The target was a DUF3077 domain-containing protein from Pseudomonas. Its binding site lay mostly on helices, with a short loop at one edge, and the binder was a helical minibinder of 94 residues.

Target sequence: MTDLETTIIEQARHELQNLRRALLMPVGDDRIATLASSFWMLSGLTMLASLENSGLSKKAAEELHTLDREAGQAIAAAGLLGAIRKA

Starting binder sequence: SILSKYSEETIDKAAEIAMKPNFDEKDAKELIKLLGIDQSPEVKRLLVKLFEAFNKAYNTMKPKFKPFFLKESSRQFLEKLLKFIFKIIEKHKQ

Predicted structure:
Amino acid sequence: MTDLETTIIEQARHELQNLRRALLMPVGDDRIATLASSFWMLSGLTMLASLENSGLSKKAAEELHTLDREAGQAIAAAGLLGAIRKA
Amino acid sequence: SILSKYSEETIDKAAEIAMKPNFDEKDAKELIKLLGIDQSPEVKRLLVKLFEAFNKAYNTMKPKFKPFFLKESSRQFLEKLLKFIFKIIEKHKQ
Repeated sequence: MTDLETTIIEQARHELQNLRRALLMPVGDDRIATLASSFWMLSGLTMLASLENSGLSKKAAEELHTLDREAGQAIAAAGLLGAIRKA
Repeated sequence: SILSKYSEETIDKAAEIAMKPNFDEKDAKELIKLLGIDQSPEVKRLLVKLFEAFNKAYNTMKPKFKPFFLKESSRQFLEKLLKFIFKIIEKHKQ
């Protein structure tokens, strides 16, 4: 992987870690802000990788899609907790 | 902070453009000009794609995560994106 691809992948891994830690925070504005910004950052990197002429290798794009899927799974789990609380 | 070199007017305008609906390449080039990014055409083409991708992510994500968006602002998203962009620019120079 190039230095650029490595930087992008390391950023995406960092954002997934932050998202997972934020899901353990108390419910509140700080949790929401961290989840929103971390998910947005990871989603943007994944959308960049989906562009045909992005300059990212297939391997880097596959890793980003894997990280994005894991973030979606973590958010879905949090949504189940939120639904229980509202009911 | 990385935003300290910009006026509040510039930051507010940049945030408005970066997060606008119906974002296109012209908007991305306007951001590059507004933010005074002086880089090679190759780097500028990458930044155009970055701004487009992150704009799409913001506008697609926002309605889906309404319960999570009570306090988040376009300025906070812009700051996070610029920190990443300048990290990319610095790595590209090395």

Each round made changes to the parent, the best design up to that point. All structures and binding effects were computed rather than measured, with outcomes resting on a prediction model's assessment of the interface.

## Round 1: A57I/K80I

With A57I/K80I on the binder, predicted affinity fell far below the parent's, and no reliable complex emerged. Ala57 in helix 3 had rested against target Ser43 and Met47, while Lys80 in helix 4 had formed a salt bridge with target Glu15 and a hydrogen bond to Ser37. Isoleucine may have crowded the first site and could supply neither polar interaction at the second.

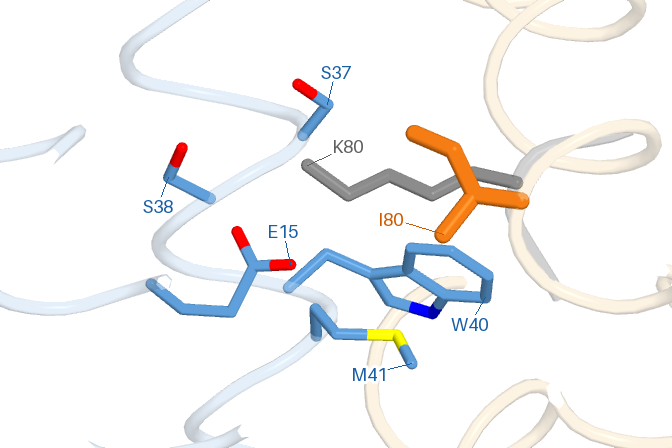
K80I laid onto the parent's pose, with the old side chain gray, the new one orange, and target residues including Glu15, Ser37 and Met41 blue. Here and below, any dashes link polar atoms that lie close in one sampled model; the description keeps to bonds found in a majority of the models.

## Round 2: F54Y/E72R

The computed effect of F54Y/E72R was a reduction in binding. In helix 3, Phe54 had touched target Trp40, Met41, Gly44 and Leu45; tyrosine lost Leu45 but hydrogen-bonded to the Met41 backbone. Arg72 in helix 4 gained a salt bridge with target Asp30. The new bonds apparently did not offset the costs, which may have included binder Lys80 releasing target Ser37 and Met41.

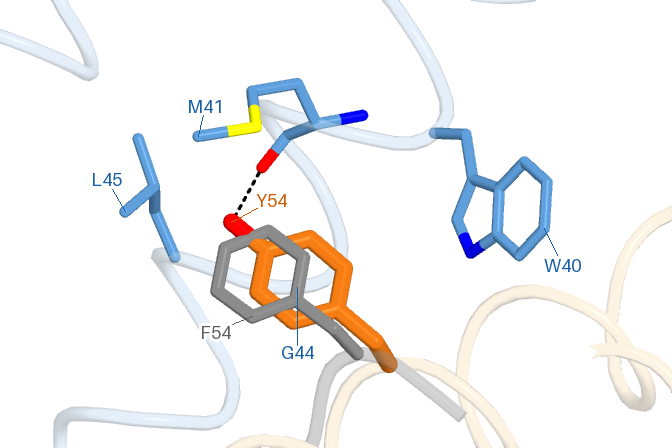
F54Y beside target Trp40, Met41, Gly44 and Leu45.

## Round 3: A53Q/F54A

Modelled binding under A53Q/F54A was severely impaired, and the binder could not be placed with confidence. Ala53 in helix 3 had sat against target Met47 and Leu48. Putting a polar amide there while removing the neighbouring ring probably disrupted the hydrophobic centre of the interface, though the two effects could not be separated.

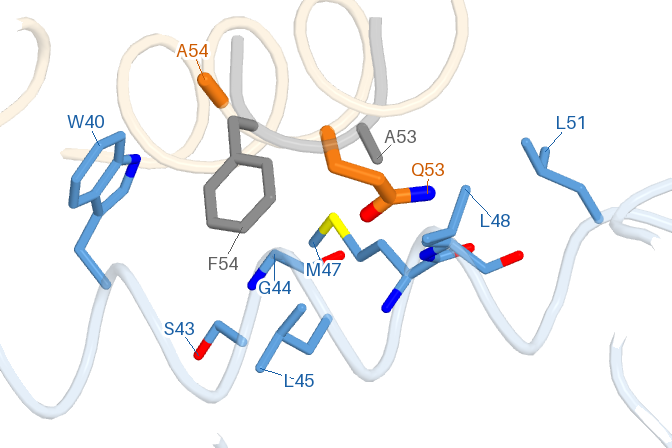
A53Q/F54A superimposed on the parent's pose, near target Trp40, Gly44, Met47 and Leu48.

## Round 4: L81K/K91L

In silico, the L81K/K91L variant's affinity declined sharply. Both helix 4 positions behaved much as before: residue 81 still touched target Trp40, and residue 91 still only grazed the target's first helix. Binder Lys49 lost target Asn53. The contacts explained little of so large a drop, although partly burying a charge at position 81 may have been costly.

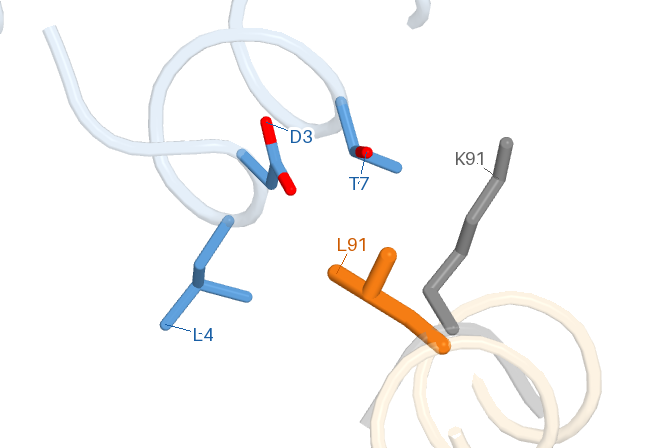
K91L near target Asp3, Leu4 and Thr7.

## Round 5: Y58R/L81F

Y58R/L81F was predicted to be affinity-reducing. Arg58 in helix 3 lay against target Trp40 as tyrosine had, but Phe81 gave up leucine's contact with that ring and only brushed target Met41. Poorer hydrophobic cover around the tryptophan was a plausible cause.

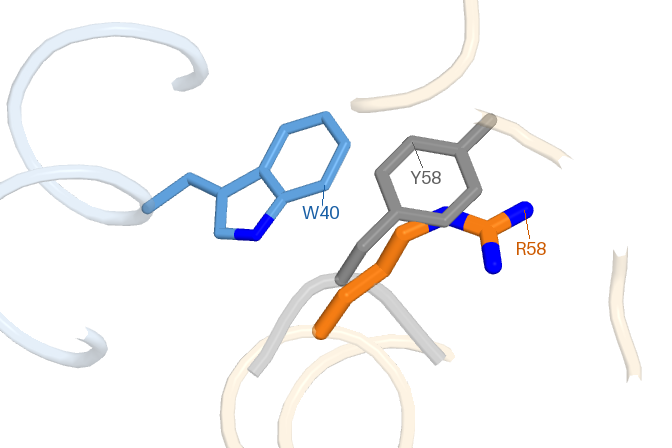
Y58R against target Trp40.

## Round 6: A57F/F68W

Binding after A57F/F68W was expected to be weaker. Phe57 added target Trp40 and Gly44 to alanine's contacts, while Trp68, at the end of helix 3, stayed on target Ile32. New contacts formed near the target's C-terminus, but binder Met61 left target Trp40 and binder Lys49 left target Asn53. The larger rings may have disturbed an already close fit.

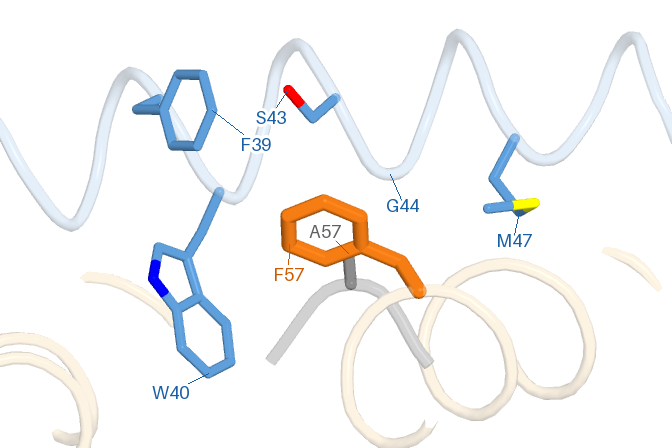
A57F among target Trp40, Ser43, Gly44 and Met47.

## Round 7: E72R/K87S

With E72R/K87S, predicted affinity roughly matched the parent's, and the parent was retained. Glu72 had hardly reached target Ala33, whereas arginine lay against it and paired with Asp30. Further along helix 4, Ser87 lost lysine's hydrogen bond to target Gln11 and most of its contact with Thr7. Gain and loss may have cancelled.

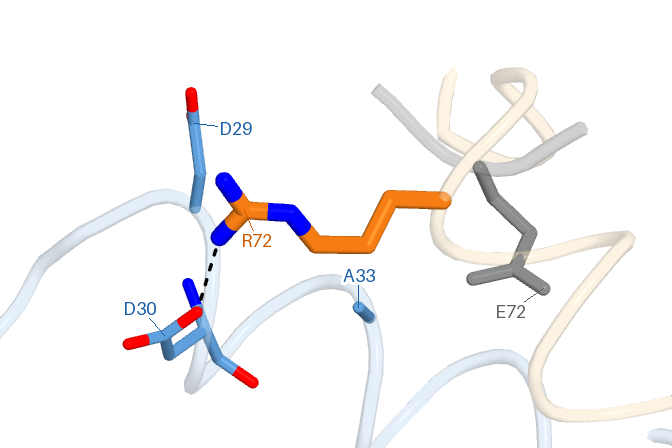
E72R near target Asp29, Asp30 and Ala33.

## Round 8: K49Y/Y58W

Judged against the parent, the modelled effect of K49Y/Y58W was a reduction in binding. In helix 3, Tyr49 still touched target Asn53 but lacked lysine's hydrogen bond to its backbone, and Trp58 remained on target Trp40. That bond had also vanished in the neutral round 7, so its loss was not a sufficient explanation.

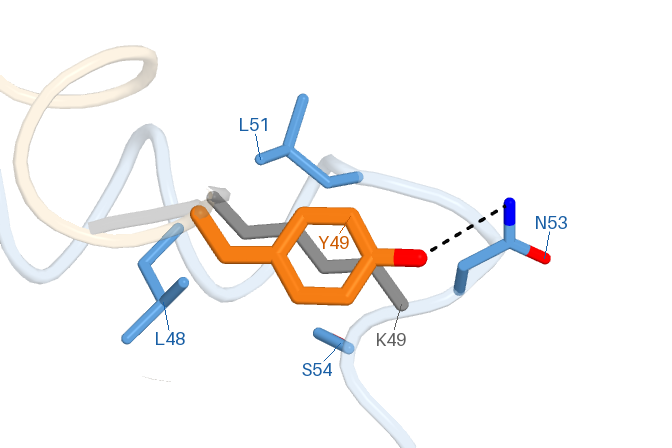
K49Y beside target Leu48, Leu51, Asn53 and Ser54.

## Round 9: F77L/F84Y

Predicted binding under F77L/F84Y was about preserved, and neither change was kept. In helix 4, Leu77 maintained the contact with target Trp40, suggesting that a ring was dispensable there. Tyr84 held on to target Met41 and Leu45 but traded Ile8 and Gln11 for Glu15.

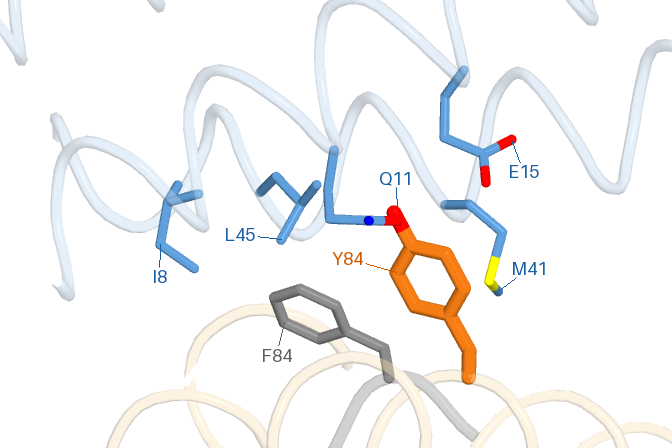
F84Y among target Ile8, Gln11, Glu15, Met41 and Leu45.

## Round 10: M19R/F54R

The M19R/F54R variant's computed affinity declined steeply, leaving no trustworthy binding arrangement. Met19 in helix 1 and Phe54 had both leaned on target Trp40. Two long, charged side chains were probably hard to accommodate on this largely nonpolar patch.

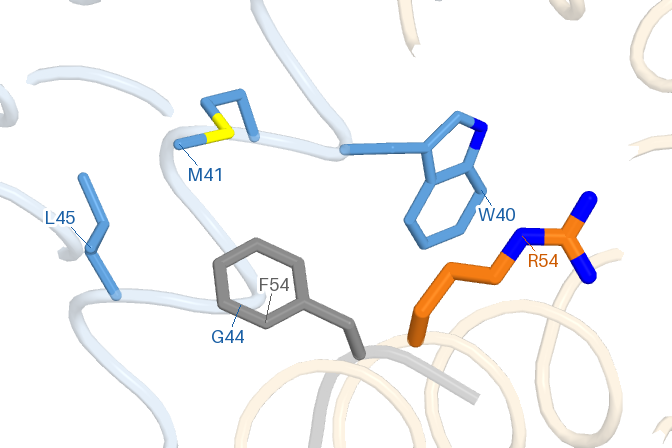
F54R with target Trp40, Met41, Gly44 and Leu45.

## Round 11: L46R/F54Y

The prediction classed L46R/F54Y as affinity-reducing. Leu46 in helix 3 had touched target Leu4, but arginine found no lasting partner. Tyr54 kept phenylalanine's contacts and again bonded to the backbone of target Met41. Both tyrosine variants had thus fallen short, though each carried a second change that could have been responsible.

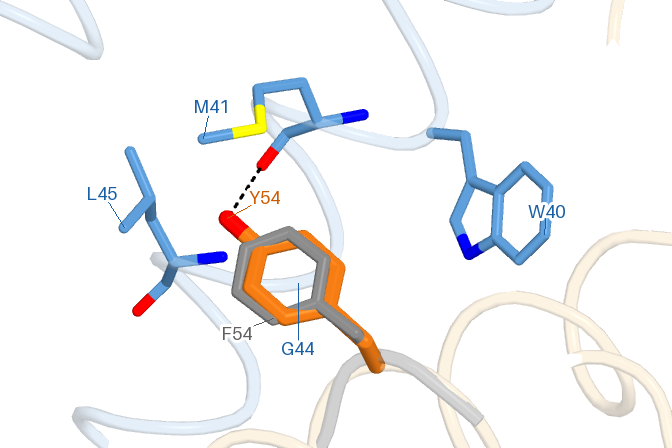
F54Y facing target Trp40, Met41, Gly44 and Leu45.

## Round 12: L46Q/A53L

Binding after L46Q/A53L was predicted to be much weaker. Gln46 lost the contact with target Leu4, and Leu53 touched target Leu48 and Leu51 where alanine had touched Met47 and Leu48. Binder Lys49 and Lys80 both lost hydrogen bonds. Removing a hydrophobic contact while adding branched bulk may have unsettled helix 3.

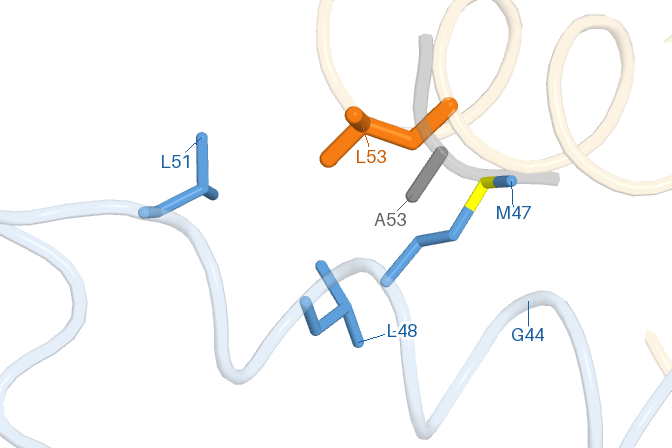
A53L near target Gly44, Met47, Leu48 and Leu51.

## Round 13: F54Q/F84L

With F54Q/F84L on the binder, predicted affinity increased, and this variant became the parent. Gln54 kept the backbone hydrogen bond to target Trp40, still lay against Met41 and Gly44, and added a bond to the Met41 backbone. Leu84 retained target Ile8 and Gln11 while releasing Met41 and Leu45. Binder Ala18 now reached target Trp40, and binder Phe77 reached target Met41.

Tyr54 had made the same extra bond without an overall benefit, so the bond alone was an unlikely explanation. Replacing two rings with slimmer side chains may have let the helices settle together, but neither change was tested alone.

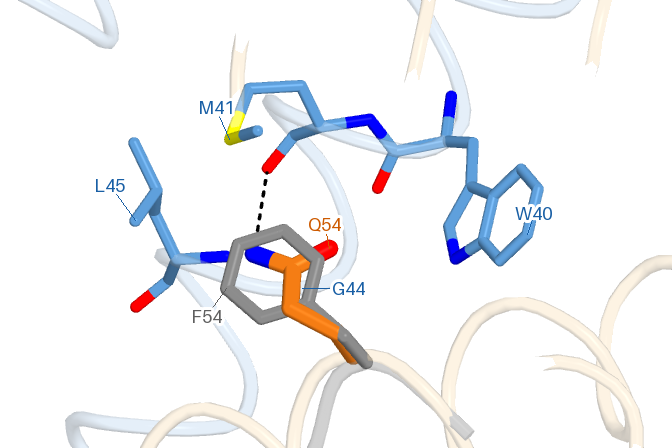
F54Q beside target Trp40, Met41, Gly44 and Leu45.

## Round 14: M19N/E52F

Against the new parent, the computed effect of M19N/E52F was a reduction in binding. Asn19 lost methionine's contact with target Trp40, while Phe52 in helix 3 reached target Leu51 from a previously unengaged position. The binder shifted, and its Ala18 also left Trp40. New contacts at the rim apparently did not repay losses at the centre.

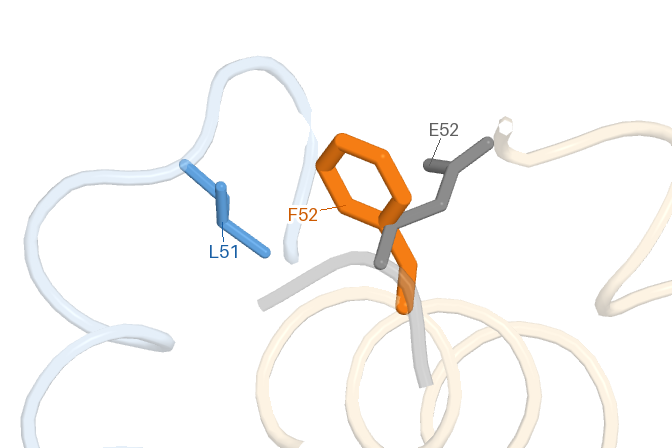
E52F next to target Leu51.

## Round 15: E72K/K91I

Modelled binding under E72K/K91I was improved, and both changes were carried forward. Lys72 kept the contact with target Ala33 and formed a salt bridge with Asp30, which glutamate would tend to repel. Ile91 stayed on target Asp3 and added Thr7, which binder Lys87 also now touched. Better charge matching at one end of helix 4, closer packing at the other, or both could have contributed.

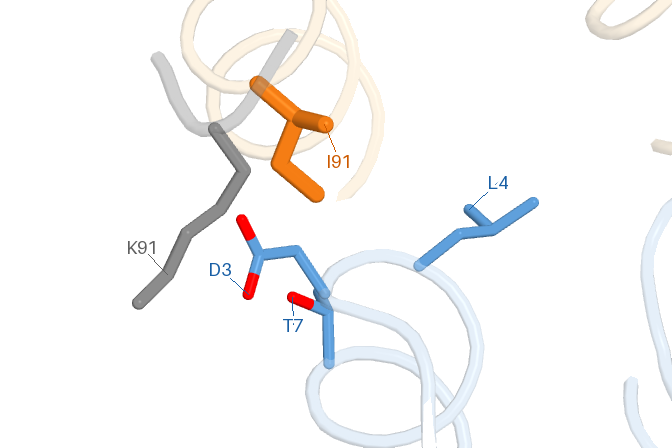
K91I near target Asp3, Leu4 and Thr7.

## Round 16: A53M/Q76A

In silico, the A53M/Q76A variant's affinity was on par with the parent's, so the parent stood. Met53 kept alanine's contacts with target Met47 and Leu48 and added Leu51, perhaps helped by its flexibility. Ala76 in helix 4 lost glutamine's hydrogen bond to target Ser37 and only skimmed Ala33, which may have offset any gain.

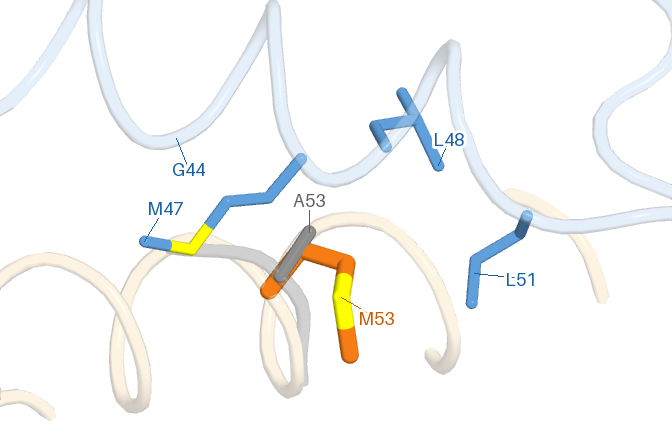
A53M among target Gly44, Met47, Leu48 and Leu51.

## The resulting design

The best design came from round 15. It carried F54Q/E72K/F84L/K91I and was predicted to bind far better than the starting binder.

Final binder sequence: SILSKYSEETIDKAAEIAMKPNFDEKDAKELIKLLGIDQSPEVKRLLVKLFEAQNKAYNTMKPKFKPFFLKKSSRQFLEKLLKLIFKIIEIHKQ

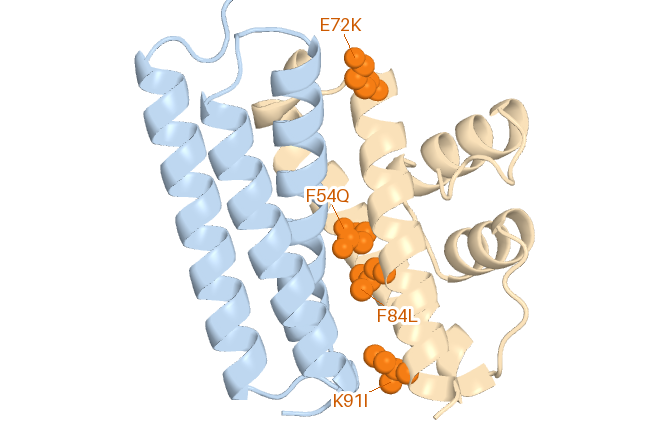
The final complex, with the target pale blue, the binder pale orange, and side chains that differ from the start as orange spheres.

## What the target wanted from a binder

The predictions favored a hydrophobic enclosure for target Trp40, built from binder Ala18, Met19, Tyr58, Met61, Phe69 and Phe77, with leucine tolerated at 77. Beside it, they favored an uncharged, hydrogen-bonding Gln54 together with Leu84. Facing target Met47, the binder fared best with alanine at 57 and alanine or methionine at 53, while its Leu46, Ile88 and Ile91 supplied nonpolar contacts to the target's first helix. Positive charge suited the positions opposite two target acids: binder Lys80 paired with Glu15, and binder Lys72 with Asp30.

The predictions disfavored variants with polar or charged replacements at binder positions 19, 46 or 81, bulk at 57, glutamine or leucine at 53, or alanine, arginine or tyrosine at 54. Since every change came in a pair, these preferences remained inferences. An added hydrogen bond or salt bridge did not guarantee better predicted binding, and had to be weighed against what the rest of the interface gave up.